# Shaping a minibinder against a Tsi6 domain protein

A leucine on one of the target's helices sits at the center of this site, with hydrophobic neighbors beside it and charged side chains around the rim. The target is a Tsi6 domain-containing protein from Gammaproteobacteria, and the binder is a 76-residue miniprotein. Nothing here has been assayed: all structures and effects on binding are computed.

Target sequence: MKDIDLLTKLLGECETRLRRTPDFRPLMIVKEEVQYLVALMEGKTKDRSNLANIQIGLLAVREFEADDPEFAELIFQAADVVKKLR

Starting binder: SEEEELKEEYKKELIDAYKNGEFPPELKAKVDAAEDPEELIAESVDALFDFFGVPGSMEGLTLDQLIKLLYYKLVV

The central leucine is target L58, covered by binder L48, F51 and F52 from helix 3 and L69 and Y72 from helix 4. At the rim, binder E26 forms a salt bridge with target K83, and binder K68 forms one with target E65. Each round modifies the running best, which begins as this design.

## Round 1: L48I

With L48I, the binder is predicted to hold the target about as firmly. Leucine in helix 3 rests against target L58, whereas isoleucine, branching closer to the backbone, only grazes it. An equally hydrophobic side chain apparently suffices despite the looser fit. The running best keeps L48.

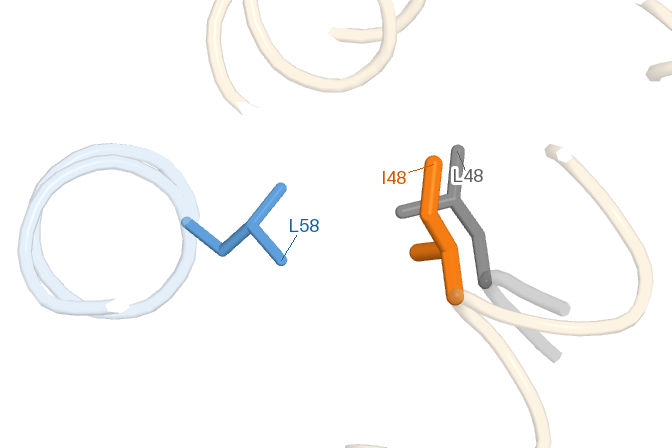
L48I beside target L58, with the old side chain gray, the new one orange and the target's residues blue. Dashes in these pictures mark polar contacts in a single prediction; only those that persist from model to model count as bonds in the text.

## Round 2: Y72W

Owing to Y72W, the modelled complex weakens. The helix 4 tyrosine lies across target G57, L58, V61, F76 and A79, and the tryptophan variant cannot be placed reliably. Glycine and alanine leave room for a ring, but the larger indole may not fit that space. Y72 stays.

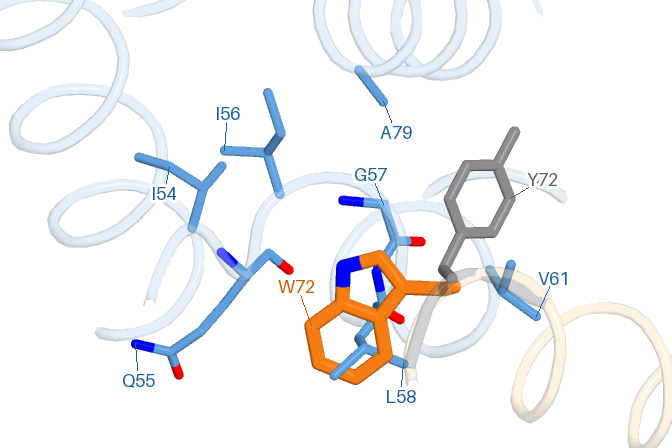
Y72W laid onto the earlier pose, with target residues including G57, L58, V61 and A79.

## Round 3: S57A + K68I + Y72M

S57A + K68I + Y72M on the target: probable severe impairment of predicted binding. Beforehand, loop residue S57 hydrogen-bonds through its backbone to target R62, K68 lies against target V61 and pairs with E65, and Y72 covers the hydrophobic patch. Afterward, no dependable pose emerges. Losing a charge and a ring could both matter, but their effects cannot be separated. None of the swaps is kept.

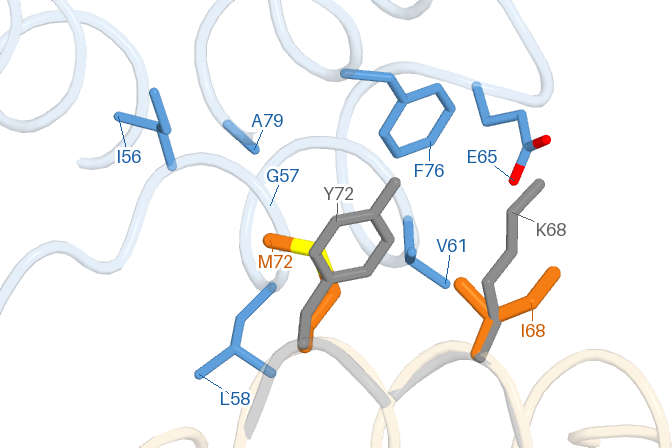
Y72M and K68I laid onto the earlier pose, near target G57, L58, V61, E65, F76 and A79.

## Round 4: L48Q

Against the running best, L48Q is predicted to make a poorer binder. The leucine that leans on target L58 becomes a polar amide, and the binder's placement turns uncertain. Since isoleucine is tolerated, position 48 seems to need hydrophobic character more than an exact shape. L48 remains.

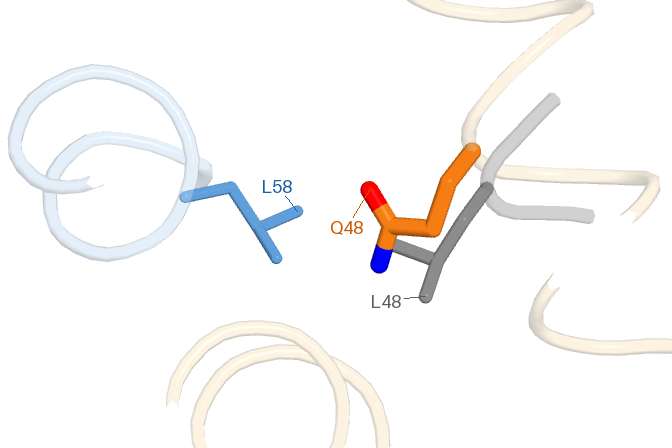
L48Q next to target L58.

## Round 5: S57Y

For the binder carrying S57Y, predicted association is on par with the running best. Tyrosine preserves the loop's backbone hydrogen bond to target R62, lies against R62 and E63, and hydrogen-bonds to E63. These additions bring no clear gain, perhaps because exposed polar groups are already well served by water. S57 stays.

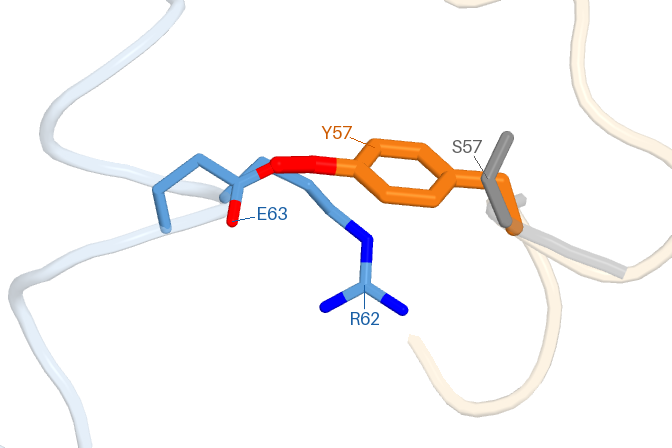
S57Y alongside target R62 and E63.

## Round 6: L61A

With L61A, the binder is expected to grip the target more firmly. The loop leucine has no lasting target contact, and alanine only brushes target R62. The larger change is nearby: binder E59 gains a backbone hydrogen bond to R62, Q65 hydrogen-bonds to it, and L69 packs against it.

Removing bulk plausibly lets the binder close around the arginine, which offers both hydrogen-bond donors and a hydrocarbon stem. L61A enters the running best.

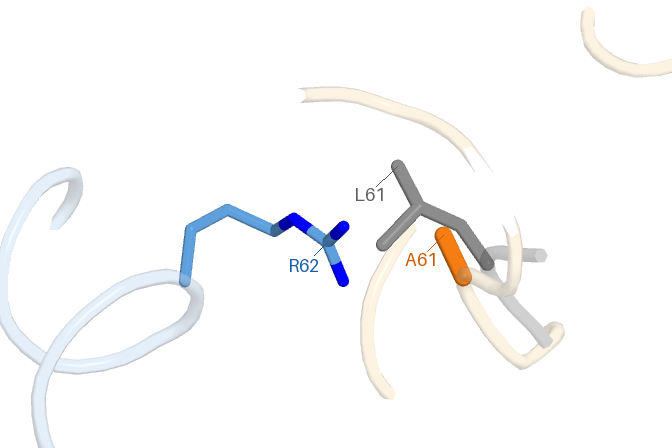
L61A near target R62.

## Round 7: S44A

Owing to S44A, the computed complex weakens sharply. This helix 3 serine makes no regular contact with the target, yet the alanine variant has no trustworthy pose. The contacts do not explain the drop, and the swap is set aside.

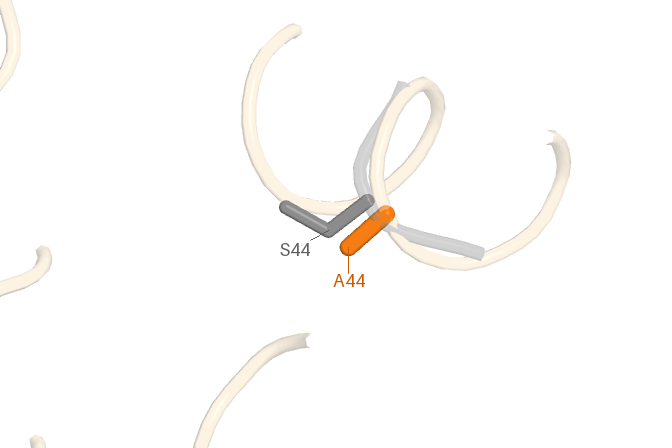
S44A laid onto the earlier pose, with no target residue close enough to draw.

## Round 8: V54Q

V54Q on the target: a probable wash for predicted binding. Neither valine nor glutamine at this helix 3 position engages the target consistently, which may be why the change in polarity matters little. The running best is unchanged.

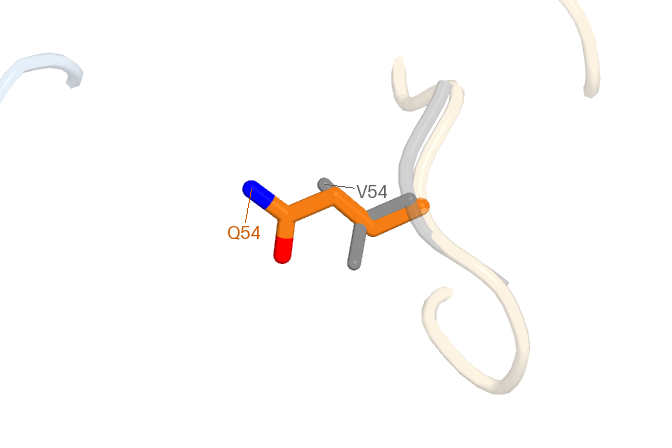
V54Q, with no target residue within drawing range.

## Round 9: P55V

Against the running best, P55V is predicted to make a better binder. Proline in helix 3 has no stable hold on the target, while valine settles against target R25 and I29. A small hydrophobic side chain suits the isoleucine and the arginine's stem, and removing proline may also relax the backbone. P55V joins L61A in the running best.

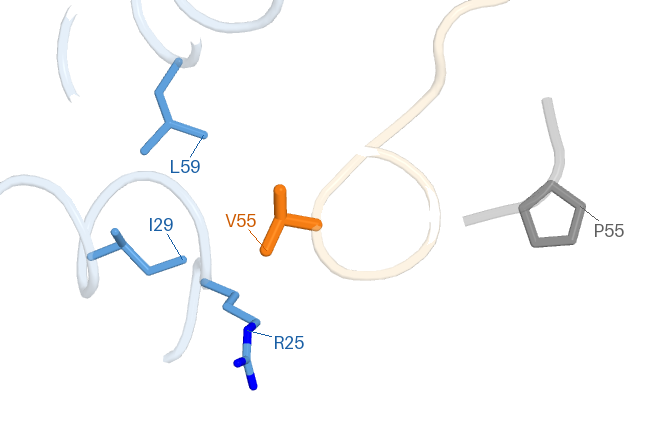
P55V with target R25, I29 and L59, the old binder laid onto the new pose.

## Round 10: E9K

For the binder carrying E9K, computed association is level with the running best. This helix 1 position makes no sustained target contact with either charge, so the reversal presumably goes unnoticed at the interface. E9 is retained.

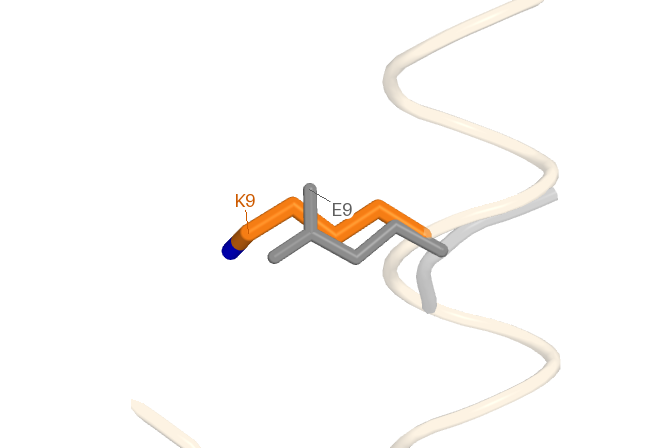
E9K, with no target residue near enough to show.

## Round 11: Y71D

With Y71D, the binder is predicted to hold the target less firmly. The helix 4 tyrosine hydrogen-bonds to target K83, but aspartate is probably too short to take over, despite its complementary charge. The binder's tail also rearranges: V75 gains packing on target R86, while V76 loses its contact with A79 and its backbone hydrogen bond to R86. Y71 stays.

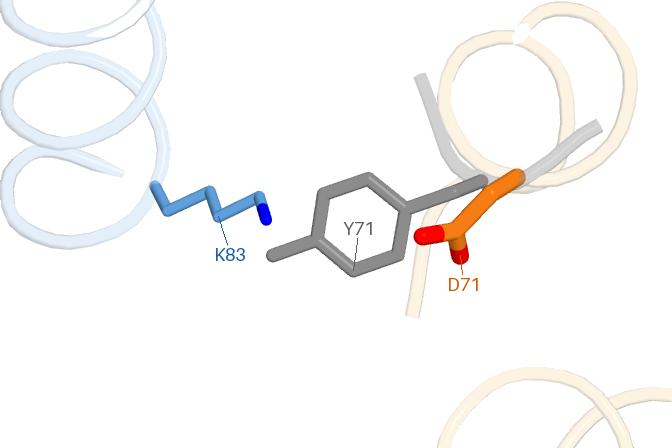
Y71D near target K83.

## Round 12: S57E + M58I + Y72M

Owing to S57E + M58I + Y72M, the predicted complex becomes much weaker. In the loop, glutamate keeps the backbone bond to target R62, and isoleucine skims R62 just as methionine does. At position 72, methionine still reaches target G57, L58 and F76 but gives up V61 and A79. That reduced coverage is a plausible cause, though no variant tests Y72M alone. All three swaps are dropped.

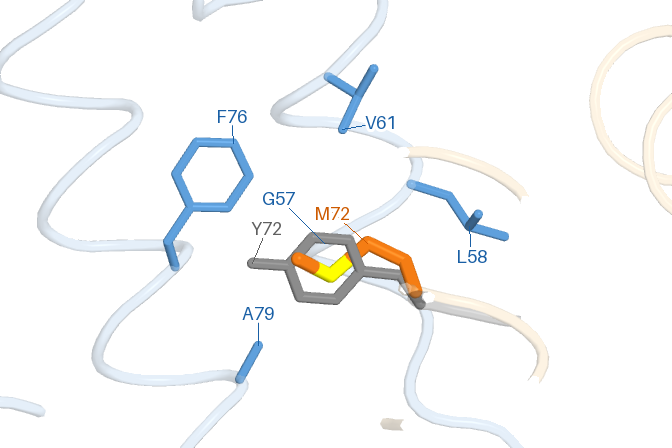
Y72M with target G57, L58, V61, F76 and A79.

## Round 13: E26I + Y71H + K73P

E26I + Y71H + K73P on the target: probable heavy impairment of modelled binding. Isoleucine in helix 2 and histidine in helix 4 lose the salt bridge and hydrogen bond to target K83. Proline, like the lysine it replaces, only grazes target L58, but it could distort helix 4.

The pose shifts, pulling binder Y72 off target V61 and A79, and binder V76 off A79. No single swap can be blamed, and none is carried forward.

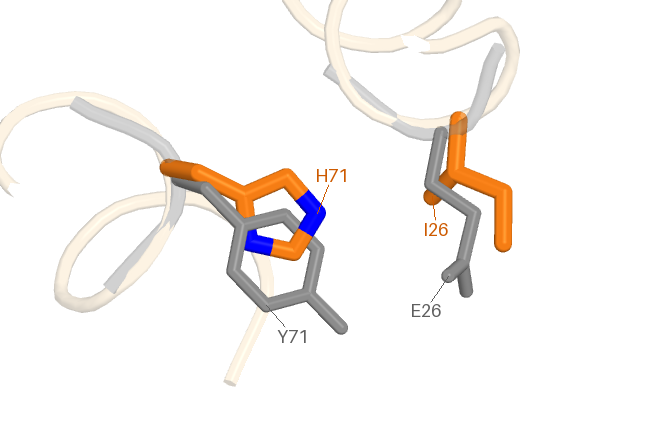
E26I and Y71H, the old binder laid onto the new pose, with no target residue close enough to draw.

## Round 14: S44A + V54Q + V75Q

Against the running best, S44A + V54Q + V75Q is predicted to make a stronger binder. Position 44 stays clear of the target, and position 54 brushes target R25 both before and after. In the tail, V75 only skims target K83, whereas glutamine hydrogen-bonds to the backbone of target A52 and lies against R86. Binder K73 now packs on target L58, and V76 trades its contacts with A79 and R86 for a backbone hydrogen bond to K83.

Glutamine's reach and amide make V75Q an attractive explanation, but it is never tested alone. S44A fares badly by itself in an earlier design, so its effect may depend on context. All three swaps enter the running best.

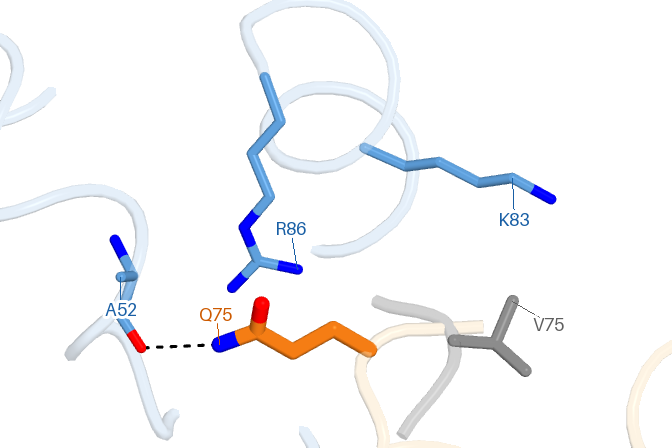
V75Q with target A52, K83 and R86.

## Round 15: V55I + M58G + K68L

For the binder carrying V55I + M58G + K68L, predicted association is strongly disfavored relative to the running best. Beforehand, V55 rests on target R25 and I29, M58 grazes target R62, and K68 meets target V61 and E65. The variant yields no reliable pose. Crowding at 55, a floppier loop and the loss of the lysine's charge are all possible causes. The swaps are discarded.

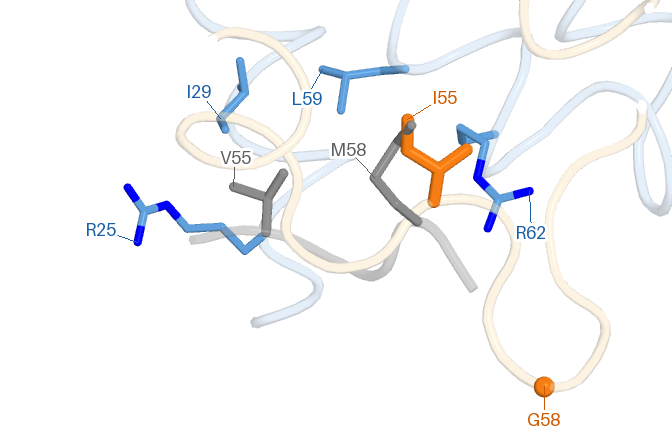
V55I and M58G laid onto the earlier pose, with target R25, I29, L59 and R62.

## Round 16: E59R

With E59R, the binder is expected to hold the target more loosely. The loop's backbone hydrogen bond to target R62 survives, but a positive side chain now sits near that arginine, where repulsion is plausible. Farther away, binder E26 loses its salt bridge to target K83. E59 stays.

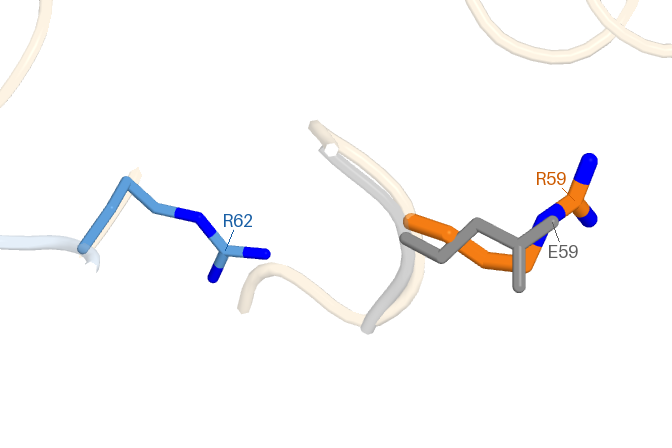
E59R beside target R62.

## Round 17: M58E

Owing to M58E, the modelled complex weakens. Glutamate only brushes target R62, as methionine does, and forms no salt bridge. Binder S57 gains a hydrogen bond to target E63, but V55 leaves target R25 and I29, and Q65 stops packing on target V61. Methionine may help hold the loop in a shape that supports those contacts. M58 is retained.

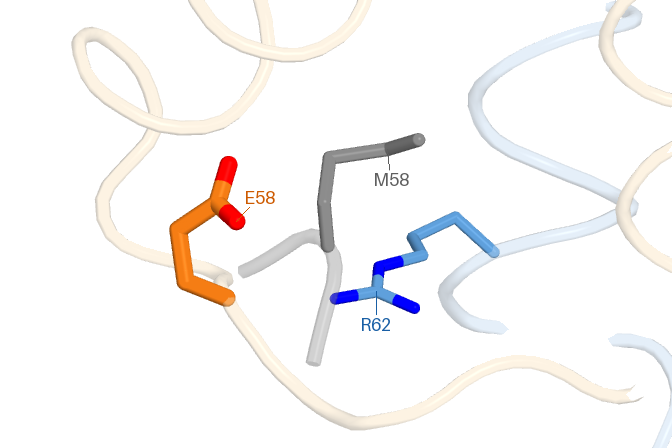
M58E near target R62.

## The overall best design

The best design comes from round 14 and carries S44A + V54Q + P55V + L61A + V75Q. It is predicted to bind far better than the start, with a confidently modelled interface.

Final binder: SEEEELKEEYKKELIDAYKNGEFPPELKAKVDAAEDPEELIAEAVDALFDFFGQVGSMEGATLDQLIKLLYYKLQV

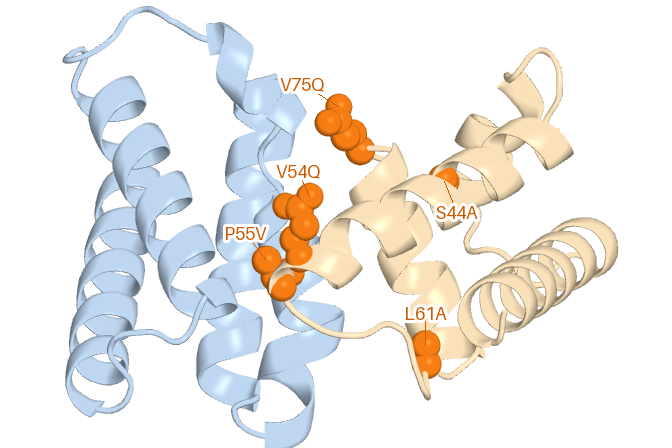
The final complex, target pale blue and binder pale orange, with side chains that differ from the start as orange spheres.

## What this target wants

The predictions favor hydrophobic cover over target L58, supplied by binder L48, F51, F52, L69 and Y72. Position 48 accepts leucine or isoleucine, and tyrosine fares best among the residues tried at 72. Valine at 55 extends the interface to target R25 and I29.

Around target R62, they favor a small residue at binder position 61, backbone hydrogen bonds from 57 and 59, and the amide of Q65. At the rim, the best design pairs binder E26 with target K83 and binder K68 with target E65, while Q75 reaches target A52 and R86, although these side chains are only ever changed in combination.

The predictions disfavor glutamine at binder position 48, tryptophan at 72, aspartate in place of Y71, glutamate at 58 and arginine at 59. A complementary charge placed nearby is not enough, as Y71D and M58E show, so judge each swap by what its neighbors gain or lose as well.